A phenylalanine on one helix of the target, a Toprim domain-containing protein, lies in the middle of the site considered here, with a strand and a second helix nearby. The binder is a nanobody of 120 residues.

Target sequence: MRDLKELPALAPAGITADGYDYLLSRGMPSGRLDALIPQFDLRYDDQERRVVFPVREGVIDLGYTARAIDTKQRKRWLSHPVEGGHKVVIYEPDRVLAGGDTLFVVEGPFDALMVTAAMQPANASVATAFFGSLPTVEQLAYVTNAIPLYRMVYIMLDANVYGRCRRLAQDLAKATGAPNVGSIHIGGENRDPGATRFPELEALVAFASASWQTEIRWMWERRLVFGSVG

Starting nanobody: QLQLVESGGGLVQPGGSLRLSCAASGFTVSDYPMAWVRQPHGKGLEYIAQIWTDENKKYYSDSVKGRFTISRDNAKNTLYLQMNSLKPEDTAMYYCAKSIFEDFLFSIYKGQGTQVTVSS

Computed backbone of the complex, before any changes:
């Protein structure tokens, strides 16, 4: 696979049009996509037919991961320069550490893009990813450090790993003493954020973001009764 | 015990109006953010309106903004959706929805729904 600097930015015309059209086909408005392209530095590999998601920590370039646009392609993700090399970070860690209202933790960068597009532009919500369903110790440390920076943190992984999403949220809450960690079941069984129709995802993300105030109040009240503060 | 019962749907001409109601029991409506979602036949759920515990904080999808109004009556424990200037694309099953946060899981509880059909 080519180096990132050799790959053109995603655009609606030319050799990147197939990647751009793929993202529109998932239902997001072109205006939102156009804003997200420079925000995530989205690119396209026309030889691999993949949308390219750069992976960085501050000024350090860690390469990229690339999502197939052909739905029947067996290998959905390819990483550069090294497969699995990105599991030392979460997706977009600088944005995550800036804090906000709601943090959504998803499986992959495509899911994070779709959740970000589903948010209202004025919201201070952030989506991040583990580059897989099983986070490393390093990735858990990033999320653990981020928890106090948000009003609510939702673990929102693939439906096939639903029990693990709930368990992970429980484990993070126990380890930190934080009242503001939970999980979201994105749809029916065998669904993930990226496979969810955009209007469904938009509805879920909006309602989950609005719901944290009441749930955190009740969690804090329960914690005070049991004598624990995180 | 927790129950949401939607009503007020029906057949209406384009440009017409309907007011949907959602009678809640088993919880206090003003203690939770509440939403209206809709499902056009053969399609997924669409978020359309939301009212927070601070009733001055409301959110509408672009498809209904300016035409629909969400409100609640705390004395009756009831959520409302006033729908004006109805269009054929508003045809859907309409549900009111409450968040549930239980055992570290966020989920959505919705009622059985009420059908709205907009056609000439």
């Amino acid at each position: 696979m080519r180096d990132l600097k050799e790959l053109p930015a995603l655009a609606p015309a030319g050799i990147t049009a197939d990647g751009y059209d793929y993202l529109l086909s998932r239902g997001m408005p072109s205006g939102r996509l156009d804003a997200l392209i420079p925000q995530f530095d989205l690119r396209y590999d026309d030889q691999e037919r993949r949308v390219v998601f750069p992976v960085r920590e501050g000024v350090i370039d860690l390469g990229y991961t690339a999502r197939a646009i052909d739905t029947k392609q067996r290998k959905r993700w390819l990483s550069h320069p090294v497969e699995g090399g990105h599991k030392v970070v979460i997706y977009e860690p600088d944005r995550v550490l800036a804090g906000g209202d709601t943090l959504f933790v998803v499986e992959g960068p495509f899911d994070a893009l779709m959740v970000t597009a589903a948010m209202q532009p004025a919201n201070a919500s952030v989506a991040t990813a583990f580059f897989g369903s099983l986070p490393t110790v390093e990735q858990l440390a990033y999320v653990t450090n981020a928890i106090p920076l948000y009003r609510m943190v939702y673990i929102m992984l693939d439906a096939n790993v639903y029990g693990r999403c709930r368990r992970l949220a429980q484990d993070l809450a126990k380890a930190t003493g934080a009242p503001n960690v939970g999980s979201i079941h994105i749809g029916g069984e065998n669904r993930d954020p990226g496979a969810t129709r955009f209007p469904e995802l938009e509805a879920l993300v909006a309602f989950a973001s609005a719901s944290w105030q009441t749930e955190i109040r009740w969690m804090w009240e329960r914690r005070l009764v049991f004598g624990s503060v995180g | 015990q927790l129950q949401l019962v939607e009503s007020g749907g029906g057949l209406v001409q384009p440009g017409g109006s309907l007011r949907l109601s959602c009678a809640a029991s088993g919880f206090t409506v003003s203690d939770y953010p509440m939403a209206w979602v809709r499902q056009p036949h053969g399609k997924g759920l669409e978020y359309i309106a939301q009212i927070w515990t601070d009733e001055n904080k409301k959110y509408y999808s672009d498809s209904v903004k300016g035409r629909f109004t969400i409100s609640r009556d705390n004395a009756k424990n009831t959520l409302y959706l006033q729908m004006n200037s109805l269009k054929p694309e508003d045809t859907a099953m309409y549900y009111c929805a409450k968040s549930i946060f239980e055992d570290f899981l966020f989920s959505i509880y919705k009622g059985q729904g009420t059908q709205v059909t907009v056609s000439s």

Residues are numbered sequentially along each chain, not by an antibody scheme. All structures and binding outcomes are computed predictions, not measurements.

The phenylalanine is target Phe207, and the binder initially surrounds it with Ala35, Gln50, Ser99, Phe106 and Ile108. In the binder's third loop, CDR3, Phe104 and Phe106 form backbone hydrogen bonds with target Ser183, while Asp103 makes a salt bridge to target Arg166. Each trial applies one or two swaps to the current lead, beginning with this design.

## Trial 1: Phe101Lys

The binder with Phe101Lys is predicted to be a far weaker hit than the current lead. Binder Phe101 rests against target Met152, Gly182, Glu215 and Met219, whereas the lysine variant cannot be placed reliably. A charged amine is probably a poor substitute for a ring between methionines. Phe101 stays.

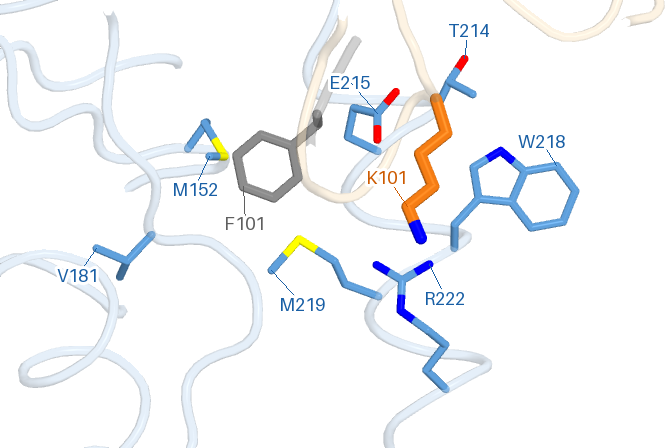
Phe101Lys laid onto the earlier pose near target Met152, Glu215 and Met219, with the old side chain gray, the new one orange and target residues blue. Here and below, any dashes link polar atoms that lie close in one sampled model; a bond that most other predictions lack is treated as absent in the text.

## Trial 2: Ala35Leu and Phe104Tyr

The predicted verdict on Ala35Leu with Phe104Tyr is improved binding. Leucine meets target Phe207 as alanine does. Tyrosine preserves the ring's contacts with target Ala169, Gln170 and Ala173, along with the hydrogen bonds to Ser183. These unchanged partners do not reveal which swap helps. Both are carried forward.

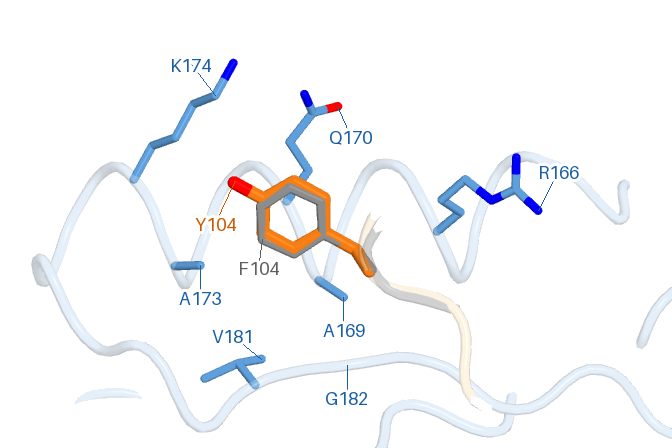
Phe104Tyr beside target Ala169, Gln170 and Ala173.

## Trial 3: Tyr32Trp and Thr53Val

Tyr32Trp with Thr53Val reads as a probable gain in predicted affinity. Binder Tyr32 only grazes target Thr214, but tryptophan lies against Thr214, Glu215 and Trp218. Binder Val53 brushes Thr214, where threonine has no lasting contact. Elsewhere, binder Tyr47, Tyr59 and Asp103 gain packing against target Leu204, Ala203 and Arg166, respectively. The broader ring is a plausible contributor, though neither swap is tested alone. Both join the current lead.

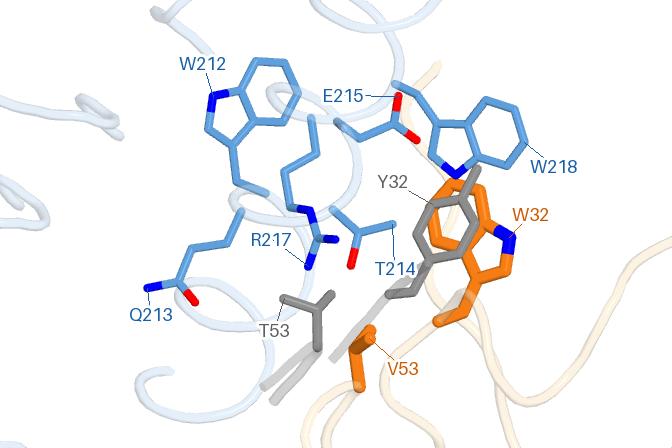
Tyr32Trp and Thr53Val with target Thr214, Glu215 and Trp218.

## Trial 4: Pro33Ile and Tyr59Asp

The variant with Pro33Ile and Tyr59Asp is modelled to bind far worse. In the current lead, Pro33 fits against target Phe207, Ala210 and Ser211, and Tyr59 covers target Ala203. The variant has no dependable pose. Isoleucine may crowd the helix, or aspartate may put charge against a nonpolar patch. Neither is kept.

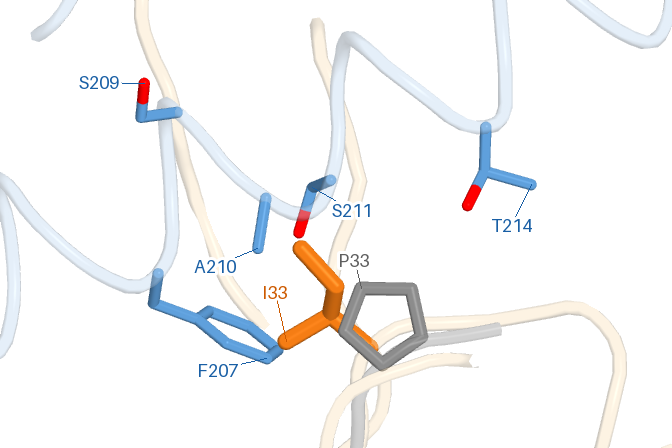
Pro33Ile laid onto the earlier pose near target Phe207, Ala210 and Ser211.

## Trial 5: Asp103Lys and Tyr104Pro

After Asp103Lys and Tyr104Pro, the binder is expected to show a large loss in affinity. Its placement becomes uncertain, and either swap could be responsible. Lysine brings a positive charge where aspartate pairs with target Arg166. Proline removes the ring that lies on the target helix and has no backbone NH to offer target Ser183. Both are discarded.

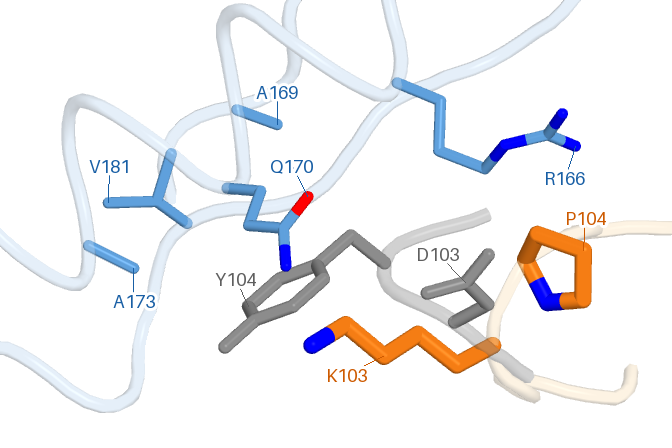
Asp103Lys and Tyr104Pro laid onto the earlier pose near target Arg166, Gln170 and Ala173.

## Trial 6: Asp31Phe and Lys98Leu

With Asp31Phe and Lys98Leu, affinity is predicted to decrease sharply. Binder Asp31 and Lys98 make only glancing contact with target Thr214 and Phe207, respectively, yet the variant finds no convincing pose. Such slight contacts do not explain the loss. The current lead stands.

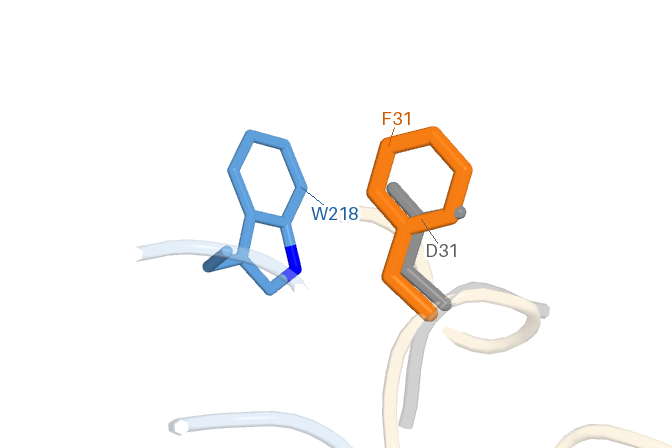
Asp31Phe laid onto the earlier pose near target Trp218.

## Trial 7: Met34Tyr and Phe106Ile

The binder with Met34Tyr and Phe106Ile is computed to be a much weaker hit. Binder Met34 hardly reaches target Phe207, but Phe106 nests among target Ile184, Phe207 and Ala208. No reliable complex emerges for the variant. Isoleucine may fill that hollow poorly, or tyrosine may disturb the nanobody core, where residue 34 usually points. Both are dropped.

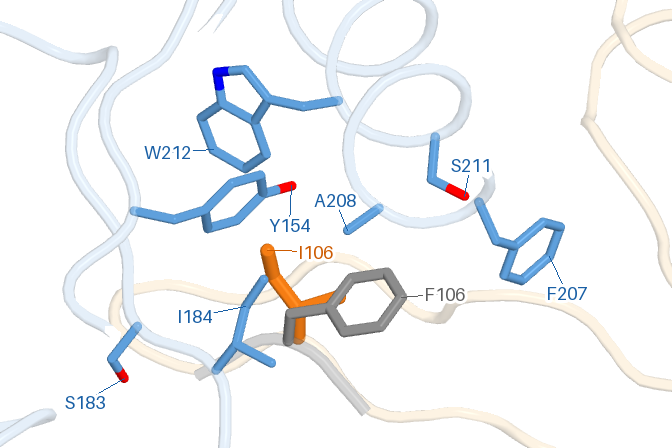
Phe106Ile laid onto the earlier pose among target Ile184, Phe207 and Ala208.

## Trial 8: Leu105Glu

For Leu105Glu, the predicted verdict is steady binding. Leucine lies against target Arg166 and His185, while glutamate forms a salt bridge with Arg166 and a hydrogen bond to target Tyr162. The pose shifts: binder Val37 gains contact with target Phe207, binder Pro33 loses it, and binder Lys43 approaches the like charge of target Arg197. Gains and losses appear to cancel, and Leu105 stays.

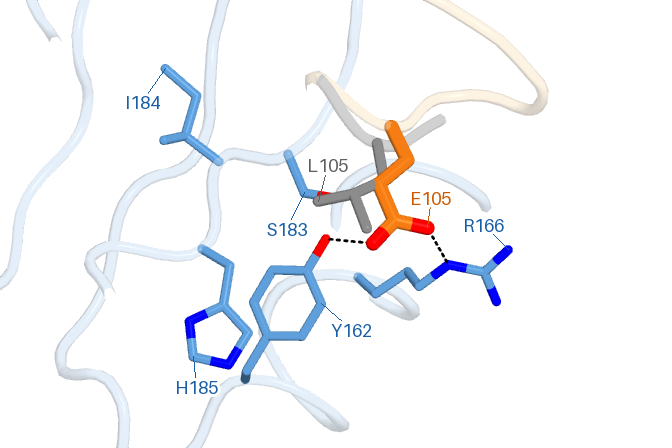
Leu105Glu with target Tyr162, Arg166 and His185.

## Trial 9: Tyr59His and Tyr104Leu

Tyr59His with Tyr104Leu reads as a large loss in predicted affinity. The binder gives up one tyrosine on target Ala203 and another on target Ala169, Gln170 and Ala173, and its position is no longer well defined. Leucine may cover the latter patch less well than a flat ring, although histidine could share the blame. Neither is retained.

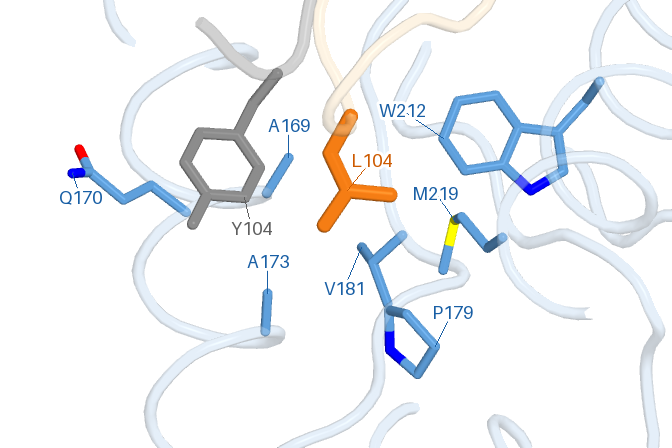
Tyr104Leu laid onto the earlier pose near target Ala169, Gln170 and Ala173.

## Trial 10: Tyr59Val

The Tyr59Val variant is modelled to bind about as well as the current lead. Valine loses the contact with target Ala203 and finds no lasting replacement, so that contact seems dispensable. This turns suspicion toward the partner swaps in trials 4 and 9, though aspartate and histidine need not behave like valine. Tyr59 remains.

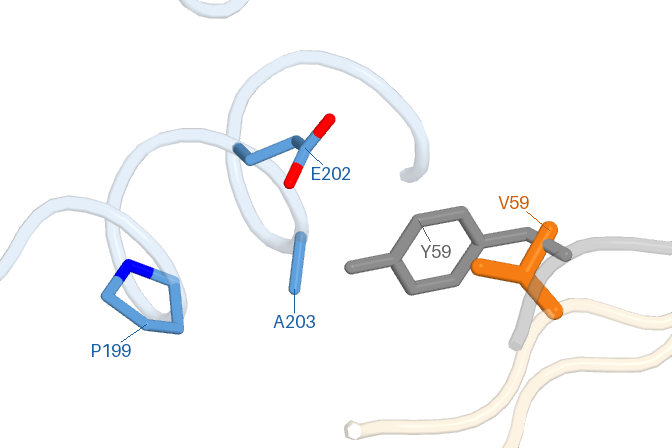
Tyr59Val near target Pro199, Glu202 and Ala203.

## Trial 11: Asp31Ser and Tyr104His

After Asp31Ser and Tyr104His, the binder is expected to lose much of its affinity. Serine skims target Thr214 just as aspartate does. Histidine keeps the hydrogen bonds to target Ser183 and adds one to the backbone of target Val181, but on the helix it holds only Gln170, leaving Ala169 and Ala173. Lost nonpolar packing is the likelier cause, though the swaps are not separated. Both are set aside.

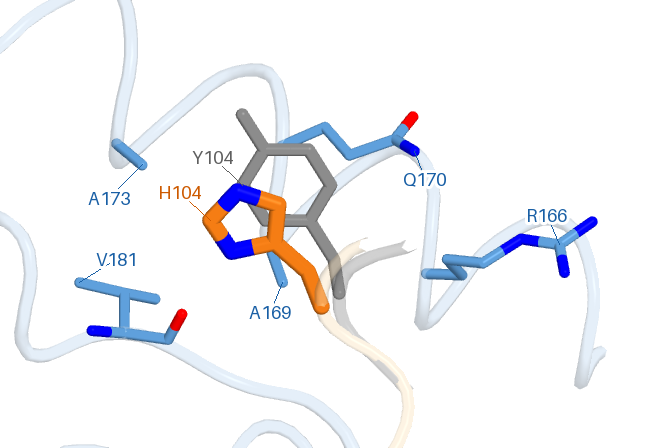
Tyr104His with target Ala169, Gln170, Ala173 and Val181.

## Trial 12: Phe101Tyr and Phe106Asn

With Phe101Tyr and Phe106Asn, predicted affinity falls steeply. In the current lead, Phe101 contacts target Tyr154, Trp212 and Glu215, and Phe106 occupies the hollow beside target Ile184. The variant cannot be positioned with confidence. Both swaps add polar groups, which may be costly to bury without hydrogen-bond partners. The phenylalanines stay.

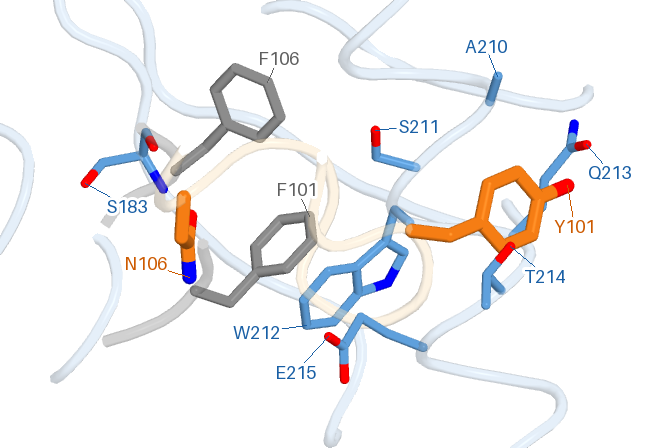
Phe101Tyr and Phe106Asn laid onto the earlier pose near target Ser183, Ser211, Trp212 and Glu215.

## Trial 13: Leu35Ala

The binder with Leu35Ala is predicted to be a far stronger hit than the current lead. The restored alanine still touches target Phe207. Binder Tyr47 trades target Leu204 for Phe207, and binder Leu45 gains packing against target Glu189 and a backbone hydrogen bond to Asn190. A smaller side chain probably lets this face of the nanobody settle closer.

The reversal is carried forward. It also suggests that Phe104Tyr supplies the gain in trial 2, showing how an unhelpful swap can travel with a useful one.

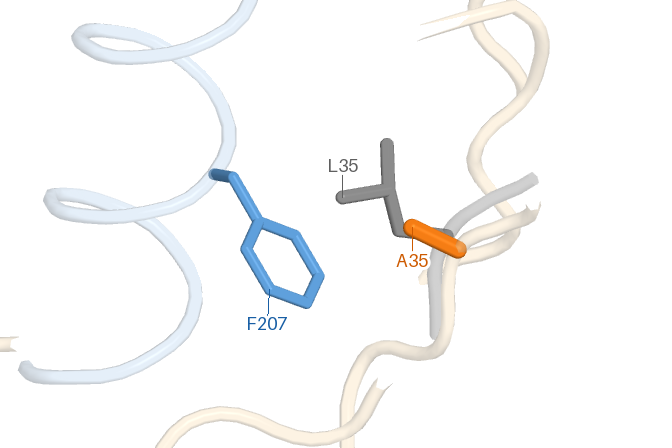
Leu35Ala beside target Phe207.

## Trial 14: Phe106Leu

The computed verdict on Phe106Leu is greatly worsened binding. Leucine keeps the backbone bond to target Ser183 and touches target Tyr154, Ile184 and Ala208, but it misses Phe207. Binder Leu45 also loses its hold on target Glu189 and Asn190. This single swap suggests that the ring is needed to span strand and helix, consistent with trials 7 and 12. Phe106 is retained.

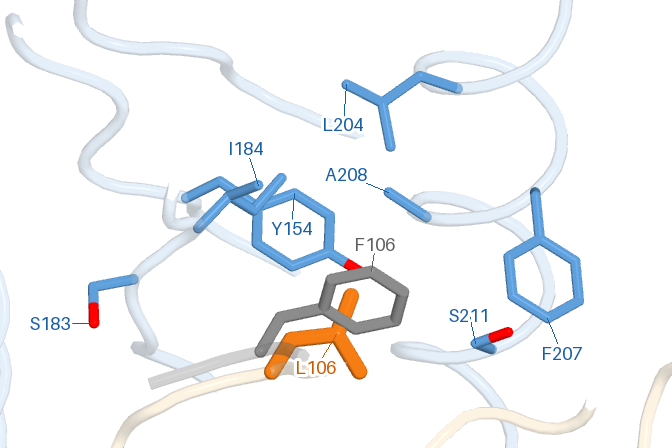
Phe106Leu among target Tyr154, Ile184, Phe207 and Ala208.

## Trial 15: Pro33Thr and Ala35Trp

The variant with Pro33Thr and Ala35Trp is modelled to bind far worse. Tryptophan reaches target Ala206 and Ala210 as well as Phe207, but threonine only skirts the helix that proline fits against. The pose shifts, and binder Leu45 leaves target Glu189 and Asn190. Bulk at binder position 35 may again prevent close seating, although losing proline could also matter. Neither swap is kept.

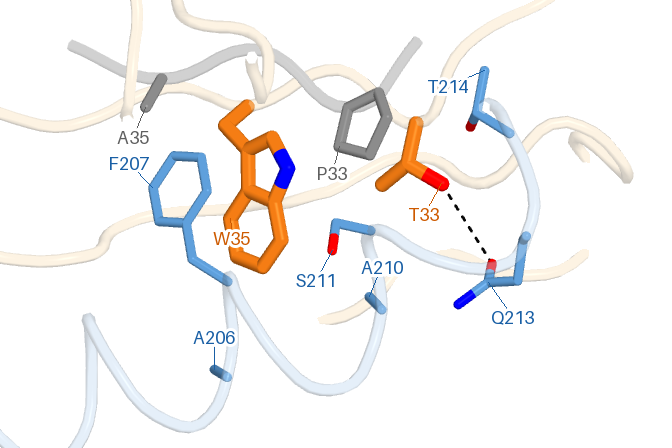
Pro33Thr and Ala35Trp with target Ala206, Phe207 and Ala210.

## Trial 16: Glu55Pro

After Glu55Pro, the binder is expected to roughly match the current lead in affinity. Neither residue makes a persistent contact with the target, which probably explains the indifference. Glu55 stays.

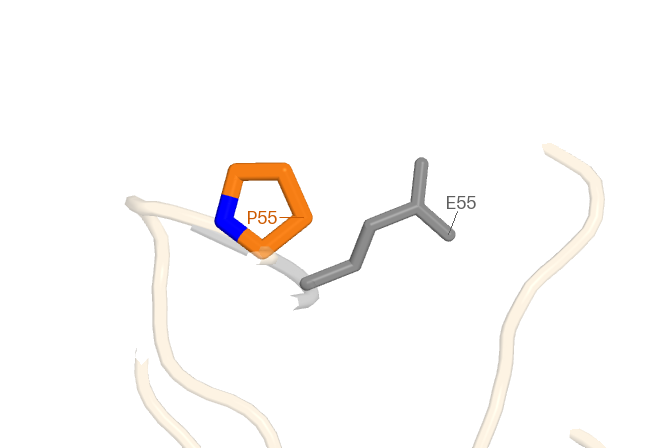
Glu55Pro, with no target residue close enough to be drawn.

## Trial 17: Asp103Ser and Leu105Tyr

With Asp103Ser and Leu105Tyr, affinity is predicted to drop sharply. Binder Asp103 lies against target Arg166 and shares a backbone hydrogen bond with it, whereas serine scarcely reaches it. Tyrosine keeps leucine's contacts with target Arg166 and His185 but exchanges Ser183 for Tyr162. Removing the acid beside the arginine is a plausible cause, in line with trial 5, but neither trial isolates it. Both swaps are rejected.

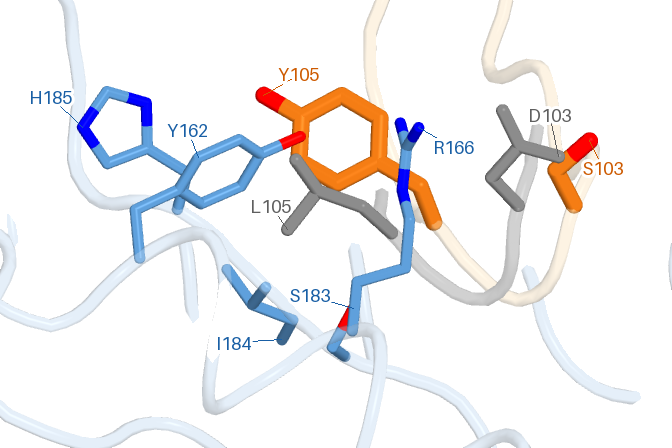
Asp103Ser and Leu105Tyr with target Tyr162, Arg166 and His185.

## The resulting design

The best design overall comes from trial 13. It differs from the start by Tyr32Trp, Thr53Val and Phe104Tyr, and is predicted to bind far better, with a confidently modelled interface.

Final sequence: QLQLVESGGGLVQPGGSLRLSCAASGFTVSDWPMAWVRQPHGKGLEYIAQIWVDENKKYYSDSVKGRFTISRDNAKNTLYLQMNSLKPEDTAMYYCAKSIFEDYLFSIYKGQGTQVTVSS

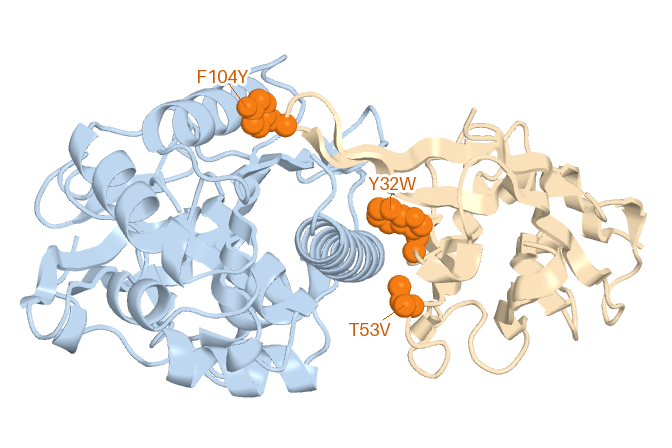
The final complex, with the target pale blue, the binder pale orange and the side chains from Tyr32Trp, Thr53Val and Phe104Tyr as orange spheres.

The predictions favor a binder that closes snugly around target Phe207, using Pro33, a small Ala35 and an aromatic Phe106, supported by Tyr47, Gln50, Ser99 and Ile108. In CDR3, they favor backbone pairing of positions 104 and 106 with target Ser183, a tyrosine at 104 across target Ala169 and Ala173, and a nonpolar ring at 101. A broad ring at binder position 32 near target Trp218 and an acid at 103 beside target Arg166 also appear useful, though that evidence comes from paired swaps.

Binder positions 55, 59 and 105 each accept a very different side chain with little predicted effect. The changes to avoid are added bulk at 35, a positive charge at 101 and loss of the ring at 106, and probably also smaller side chains at 104 or replacement of the proline at 33.